The target was a PemK/MazF family toxin of a type II toxin-antitoxin system from the Bacteroidota/Chlorobiota group, possibly one domain of the full protein.

Target sequence: MVKRGEIYYDLRYEYPTLGNVDDKLIIILNKIYLPTQDIIAVPVATAKTSRKYNHGCNQRVGIFYLEANKDFFTNNTCVQLFVLNSGKTITEEKFQEKLNSKTMISKGILKSETIIKLVKCITDLKDDIPEFLHPFLF

The starting design was a 68-residue minibinder: MRRYRRRLRELLRDLGLADSVDAAVEPAGPDGIRVIITLKPNFKDSDEDDLMMLVMVFASYVERRRRQ

Predicted structure:
């Protein structure tokens, strides 16, 4: 059903650890989607100012930076990979519930070349990601 | 606590907040930590999202360290 690099708008995204809730675009990261498996996704945030991040992987902060108009996003964008450290997932049941109630909306998909670089960045962060997520990401 | 303080200073610099935000960390009970954020007078609305990112990245770092 879902595919790596797909972008959804989640009207009530809950950050792991601190639990704050916001509307967020999220990116699906599962290598292979099976209907009975949890969904692994990360949110994005728009960079408000002239950002000092390098385009691509910023391992020290735990983000993947996309310059405006290089892919789906029209603004400079931080893909927040650091949320993977918590091990939080979305159950398939919850994901379908959000789709059915329209609190989760399909928006698009990243270009293949961006997905390749994103996966490399996640691989570089592997030691920060709980091991139980690794079969689903790598 | 040295690692937490070092990481917090790194994040302040990396996120461009060192001039507008002071941050400190101290123990909070046997297994807890307290992060103290002080906004300097030159802190602007444009810094708010970067501050939130600092808090979330640091919380993720703490959570990761505690799993080891």
């Amino acid at each position: 059903m879902v595919k790596r690099g797909e972008i959804y708008y989640d009207l009530r995204y809950e950050y792991p650890t601190l639990g704050n809730v916001d509307d967020k675009l999220i990116i699906i990261l599962n290598k292979i989607y099976l209907p009975t498996q949890d969904i692994i996704a990360v949110p994005v945030a728009t960079a408000k100012t002239s950002r000092k991040y390098n385009h691509g992987c910023n391992q020290r902060v735990g983000i993947f930076y996309l310059e405006a108009n290089k892919d789906f996003f029209t603004n400079n964008t931080c893909v927040q990979l650091f949320v993977l450290n918590s091990g939080k997932t979305i159950t398939e049941e919850k994901f379908q519930e959000k789709l059915n109630s329209k609190t989760m909306i399909s928006k698009g998909i990243l270009k293949s070349e961006t997905i390749i670089k994103l996966v490399k960045c996640i691989t570089d962060l592997k030691d920060d990601i709980p091991e139980f997520l690794h079969p689903f990401l790598f | 606590m040295r690692r937490y303080r070092r990481r917090l200073r790194e994040l302040l610099r990396d996120l461009g907040l060192a001039d507008s935000v002071d941050a400190a960390v101290e123990p909070a009970g046997p297994d807890g930590i307290r992060v103290i954020i002080t906004l300097k007078p030159n802190f602007k609305d444009s810094d708010e999202d970067d501050l939130m990112m600092l808090v979330m990245v640091f919380a993720s770092y703490v959570e990761r360290r505690r799993r080891q």

The site spanned strands, loops and short helices of the target. The binder's first helix lay against target Tyr53, Arg60 and Val61, while its second ran from target Lys48, past Cys78 and Phe82, to Thr17 and Asp128. No binder was made or assayed, and every structure and outcome described here was computed. Each candidate carried edits to the running best, initially the starting design, and was compared with it.

The first candidate combined Leu15→Phe, replacing a first-helix contact with target Tyr53 and Val61, and Met53→Leu, replacing a second-helix contact with target Cys78. The pair was predicted to be damaging and was discarded. Phe15 retained only Val61, while Leu53 packed against target Ile63 and Phe82. Both edits preserved hydrophobicity, so shape may have been at fault.

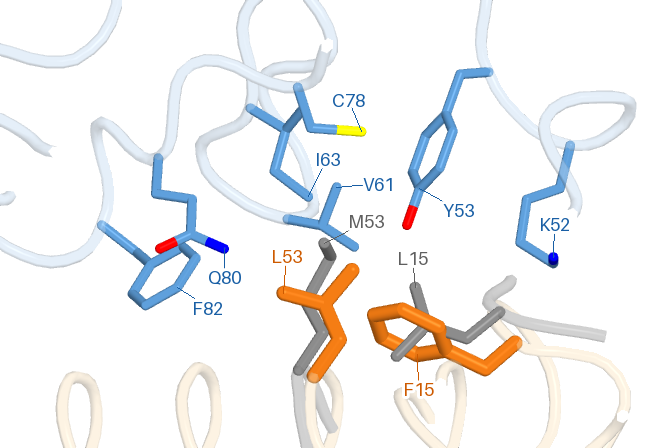
Met53→Leu and Leu15→Phe near target Tyr53, Val61, Ile63, Cys78 and Phe82, with old side chains gray, new ones orange and target residues blue. Here and below, any dashes link polar atoms that lie close in one sampled model; only those that persist from model to model count as bonds in the text.

Next, Arg13→Ser removed a positive charge close to target Arg60, and Met53→Phe again altered the residue touching target Cys78. These edits were predicted to be damaging. Ser13 made no stable contact, Phe53 rested on target Ile63 and Phe82, and binder Asp49 lost its salt bridge to target Lys48. Any relief of charge repulsion was apparently outweighed, perhaps because the rigid ring shifted the second helix.

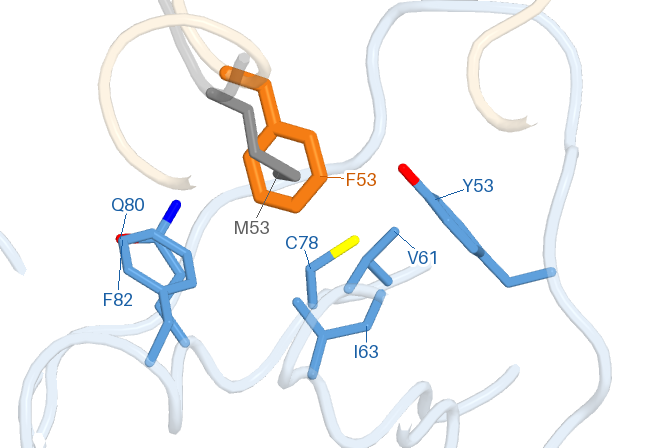
Met53→Phe among target Ile63, Cys78, Gln80 and Phe82.

Arg7→His and Asp49→Glu changed residues that, respectively, hydrogen-bonded to the backbone of target Arg60 and formed the salt bridge with target Lys48. Predicted to be damaging, the candidate was set aside. His7 only grazed Arg60, and Glu49 found no lasting partner. Histidine probably lacked the reach of arginine, and conserving the acidic charge did not conserve the bridge.

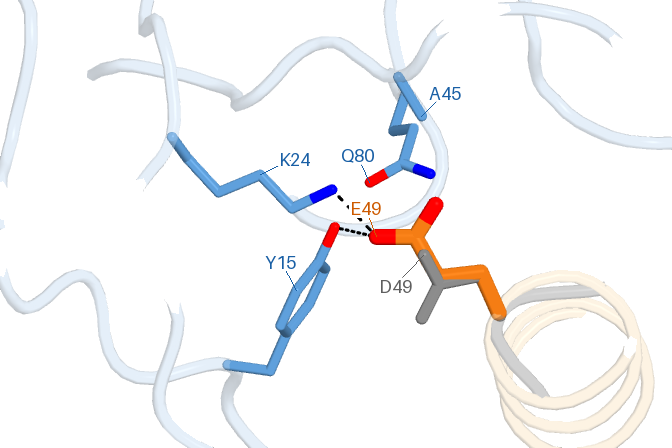
Asp49→Glu with target Tyr15, Lys24, Ala45 and Gln80, the old binder superimposed on the new pose.

Binder Asp14 formed a salt bridge with target Arg60 and a backbone hydrogen bond with target Arg51, whereas binder Asp50 only brushed target Thr49. Asp14→Phe together with Asp50→Met was predicted to be severely damaging. The binder could no longer be placed with confidence, so no new contacts could be read. Exchanging acids for large nonpolar groups plausibly suited this basic surface poorly.

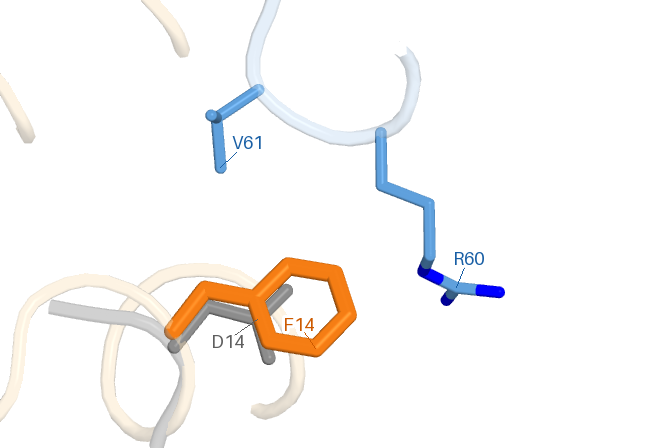
Asp14→Phe beside target Arg60 and Val61.

In the second helix, Ser46→Asp replaced a residue in faint contact with target Lys48 and Thr49, and Ser60→Ile one lying against target Phe82 and Asn85. This combination was predicted to be strongly advantageous and became the running best. Asp46 packed against Lys48, while Ile60 extended the serine's contacts to target Pro16 and Ser86. Isoleucine probably buried more surface, and aspartate complemented the lysine's charge, but their contributions could not be separated.

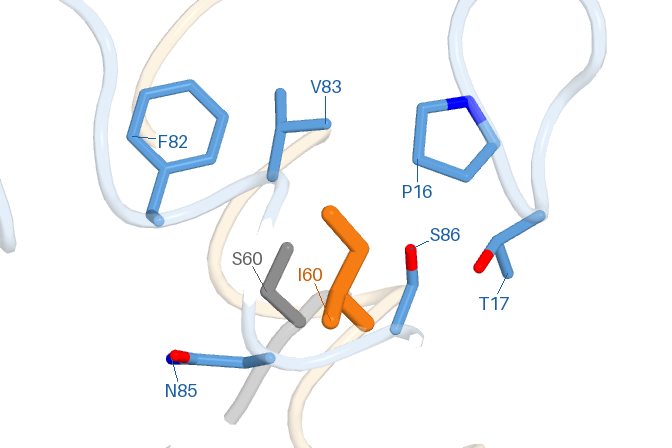
Ser60→Ile among target Pro16, Phe82, Val83, Asn85 and Ser86.

The following candidate carried Glu10→Met and Glu63→Leu. In the running best, Glu10 formed a salt bridge with target Arg60, and Glu63 hydrogen-bonded to target Thr17. The change was predicted to be highly damaging, and no reliable binding arrangement emerged. Neither replacement could reproduce those polar interactions, which may have helped to position the helices.

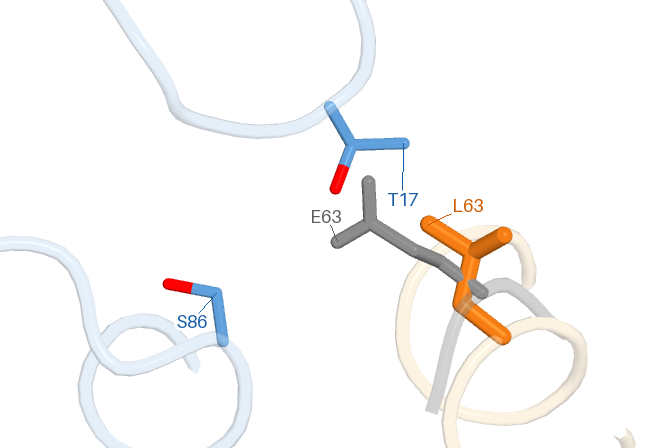
Glu63→Leu near target Thr17 and Ser86.

Leu15→Phe was then paired with Asp50→Arg. Leu15 packed on target Tyr53 and Val61 and made a backbone hydrogen bond to target Arg51, while Asp50 formed a salt bridge with Arg51 and a hydrogen bond with Tyr53. The edits were predicted to be tolerated, with no clear gain, and were not kept. Phe15 touched only Val61, and Arg50 lay against Tyr53 and the like-charged target Lys52. New packing of binder Met53 on target Ile63 and Gln80 may have offset the lost polar contacts.

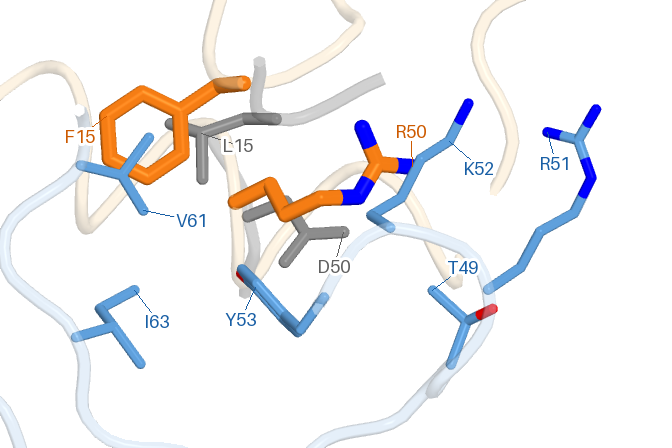
Asp50→Arg and Leu15→Phe near target Arg51, Lys52, Tyr53 and Val61.

Another candidate joined Leu15→Phe to Asp14→Gly, removing a side chain that packed on target Arg60 and Val61 and formed a salt bridge with the former. Together they were predicted to be advantageous, and both entered the running best. Gly14 barely met the target, but Phe15 now spanned target Tyr53, Val61 and Ile63. Since phenylalanine had brought no gain with its earlier partners, glycine may have made room for the ring to settle.

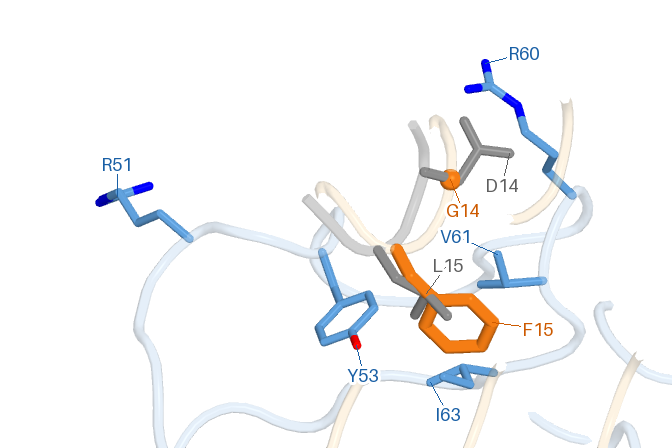
Leu15→Phe and Asp14→Gly beside target Tyr53, Arg60, Val61 and Ile63.

Met56→His altered a second-helix residue resting on target Tyr15 and Phe82, and the accompanying Tyr61→Phe altered one without a persistent target contact. The candidate was predicted to be tolerated, leaving the running best unchanged. His56 kept both partners and added target Leu18 and Asn20, while Phe61 remained uninvolved. The contacts did not explain why this broader footprint brought no benefit.

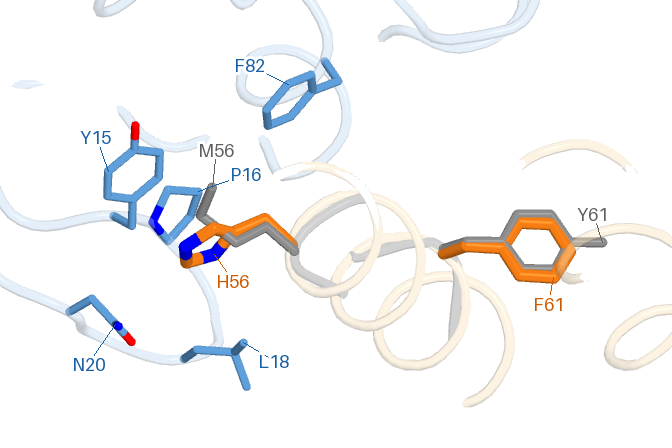
Met56→His and Tyr61→Phe, with target Tyr15, Leu18, Asn20 and Phe82.

Met56→His was also tried with Val57→Ala, which shortened a side chain packed on target Phe82. This pairing was predicted to be advantageous and was carried forward. His56 made the same contacts as in the preceding candidate, and Ala57 still touched Phe82. Binder Ile60 regained a contact with that ring, binder Met53 returned to target Cys78, and binder Ala59 reached target Thr17. The smaller residue may have let the helix sit closer, although alanine was never examined alone.

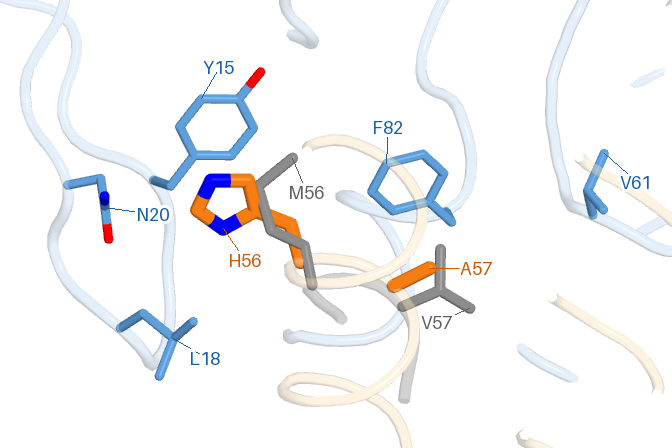
Met56→His and Val57→Ala near target Tyr15, Leu18, Asn20 and Phe82.

Phe15→Leu reversed the edit at target Tyr53, Val61 and Ile63, while His56→Trp enlarged the ring lying on target Tyr15, Leu18, Asn20 and Phe82. The result was predicted to be damaging. Leu15 lost Ile63, whereas Trp56 gave up Asn20 but reached target Pro43 and Val83 and hydrogen-bonded to the backbone of target Pro16. Binder Asp47 and Asp50 both lost salt bridges to target Lys52, suggesting that the extra bulk might have displaced the helix.

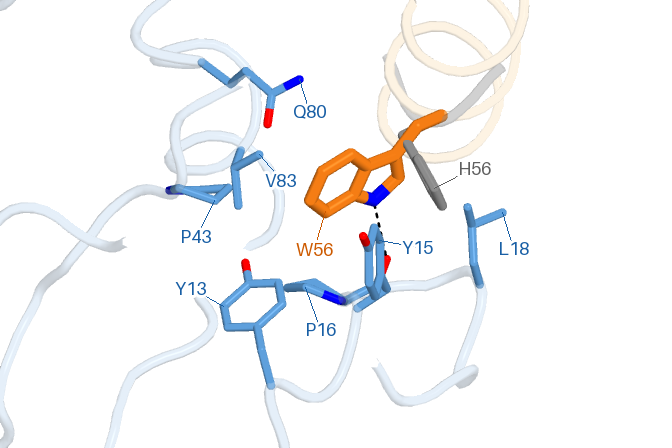
His56→Trp among target Tyr15, Pro16, Leu18, Pro43 and Val83.

Ala59→Lys and Arg64→Asn lay further along the second helix. Ala59 packed on target Thr17 and Leu18, and Arg64 lay against target Asp128 and Pro130, hydrogen-bonding to the aspartate's backbone. These edits were predicted to be damaging. Lys59 kept only Thr17, Asn64 bonded instead to the backbone of target Asn85, and binder Glu63 lost its hydrogen bond to Thr17. Asparagine was probably too short to reach Asp128, and lysine may have fitted the loop poorly.

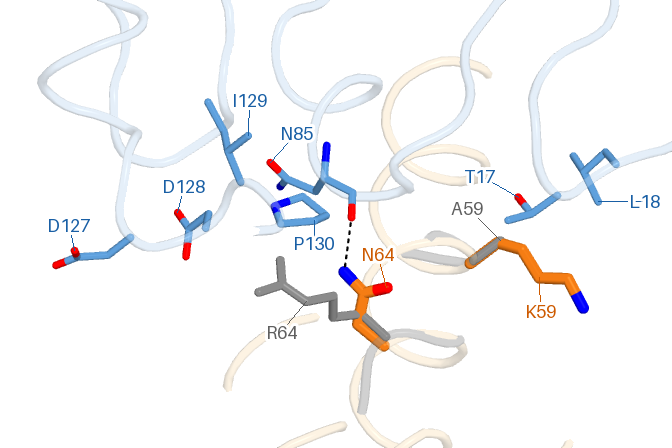
Arg64→Asn and Ala59→Lys with target Thr17, Leu18, Asn85, Asp128 and Pro130.

Arg7→Tyr replaced the hydrogen-bond donor to the backbone of target Arg60, and Asp46→Ile replaced an acid packed against target Lys48. The prediction was that the pair would be damaging. Neither new residue held a contact, and the salt bridges from binder Asp47 to target Lys52 and binder Asp49 to Lys48 disappeared. Removing an acid may have unsettled this charged cluster.

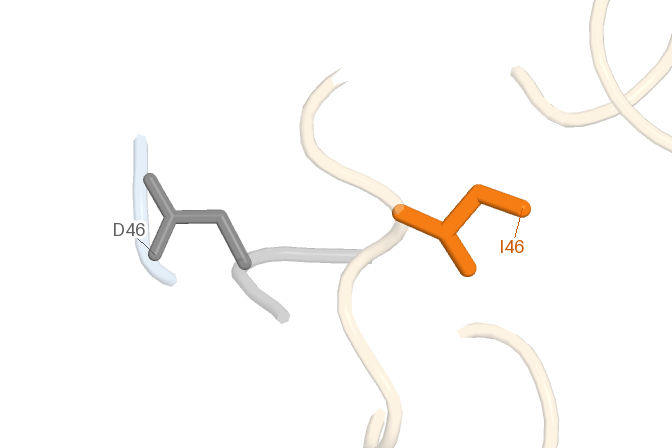
Asp46→Ile, with the old binder superimposed on the new pose and no target residue near enough to be drawn.

In the first helix, Leu11 packed on target Val61, and Gly14 skimmed target Lys52, Tyr53 and Val61. Leu11→Trp with Gly14→Val was predicted to be severely damaging. Both new residues touched Val61, and Trp11 hydrogen-bonded to the backbone of target Arg60, but binder Arg7 lost its own bond there and binder His56 left target Phe82. Crowding was a likely cause, consistent with the earlier candidate bearing phenylalanine at position 14.

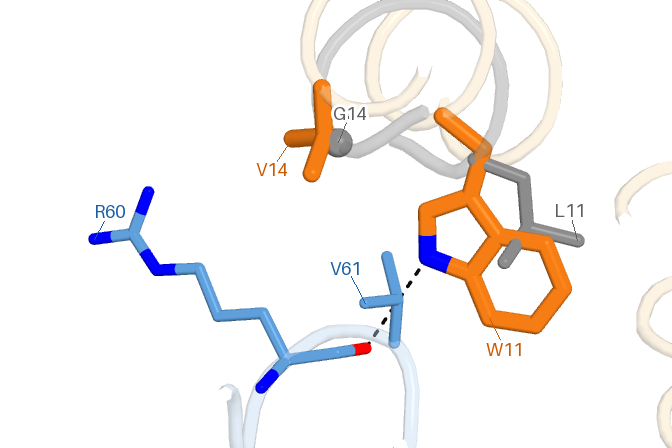
Gly14→Val and Leu11→Trp beside target Arg60 and Val61.

Met53→Phe returned, with the methionine now packed on target Cys78, Gln80 and Phe82. It was accompanied by Arg64→Lys at the contact with target Asp128 and Pro130. The candidate was predicted to be damaging. Phe53 added target Ala45 and Ile63, but binder Ile60 lost target Phe82 and Val83, and binder Asp49 lost its salt bridge. Lys64 kept the backbone hydrogen bond without the packing. The ring may have gained its contacts at the expense of the surrounding fit.

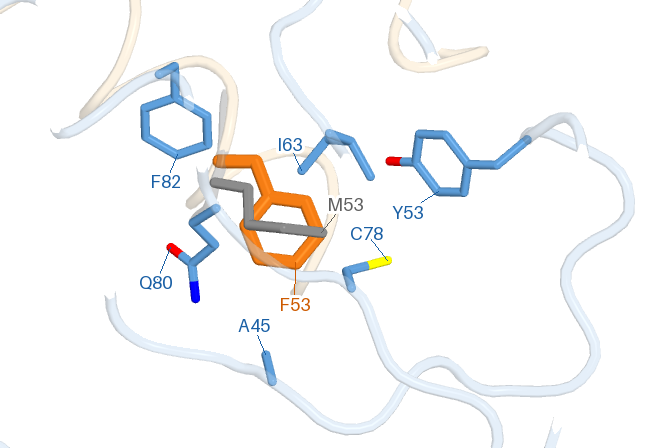
Met53→Phe among target Ala45, Ile63, Cys78, Gln80 and Phe82.

Arg7→Leu and Glu63→Ser changed the residues hydrogen-bonded to the backbone of target Arg60 and to target Thr17, respectively. They were predicted to be damaging. Leu7 made no sustained contact, Ser63 touched Thr17 without bonding to it, and binder Asp49 again lost its bridge to target Lys48. Long polar side chains seemed better suited to both positions.

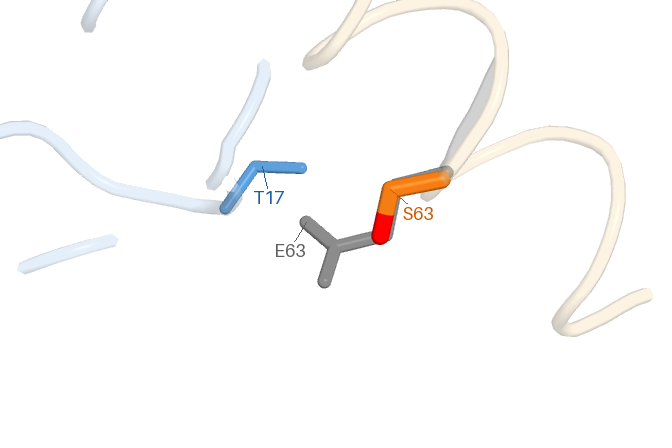
Glu63→Ser beside target Thr17.

The best design overall was therefore the candidate that introduced Met56→His and Val57→Ala, having inherited Ser46→Asp, Ser60→Ile, Asp14→Gly and Leu15→Phe. It was predicted to be strongly advantageous relative to the starting design, and its interface was modelled with confidence.

Final sequence: MRRYRRRLRELLRGFGLADSVDAAVEPAGPDGIRVIITLKPNFKDDDEDDLMMLVHAFAIYVERRRRQ

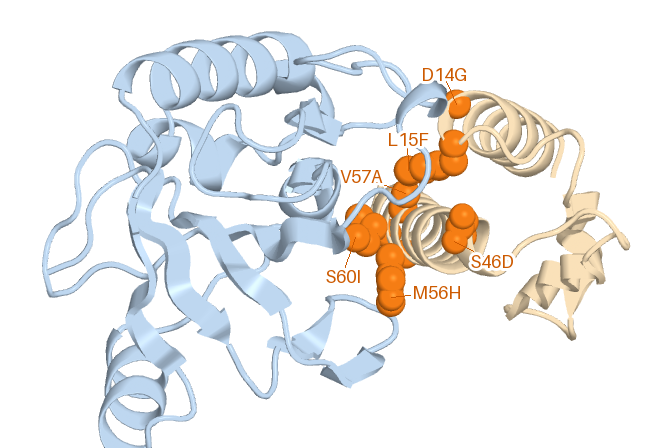
The whole final complex, with the target pale blue, the binder pale orange and side chains that differ from the start as orange spheres.

Because edits always came in pairs, preferences at single positions remained inferences. The predictions favored a largely nonpolar face around target Phe82, formed by flexible methionine at binder position 53, a modest ring at 56, alanine at 57 and isoleucine at 60, with alanine at 59 against target Thr17 and Leu18. On the first helix, they favored Leu11 against target Val61 and Phe15 across target Tyr53, Val61 and Ile63, with glycine at position 14.

Around this core, the predictions favored aspartates at binder positions 46, 47, 49 and 50 facing target Lys48 and Lys52, although arginine at 50 was tolerated in one pairing. They also favored long polar side chains, with binder Arg7 reaching the backbone of target Arg60, binder Glu63 reaching target Thr17, and binder Arg64 reaching target Asp128 and Pro130. They argued against bulky additions at binder positions 11, 14, 53, 56 and 59, against shortening those polar side chains, and against edits that disrupted the salt bridge to target Lys48, even where the new residue touched more of the target.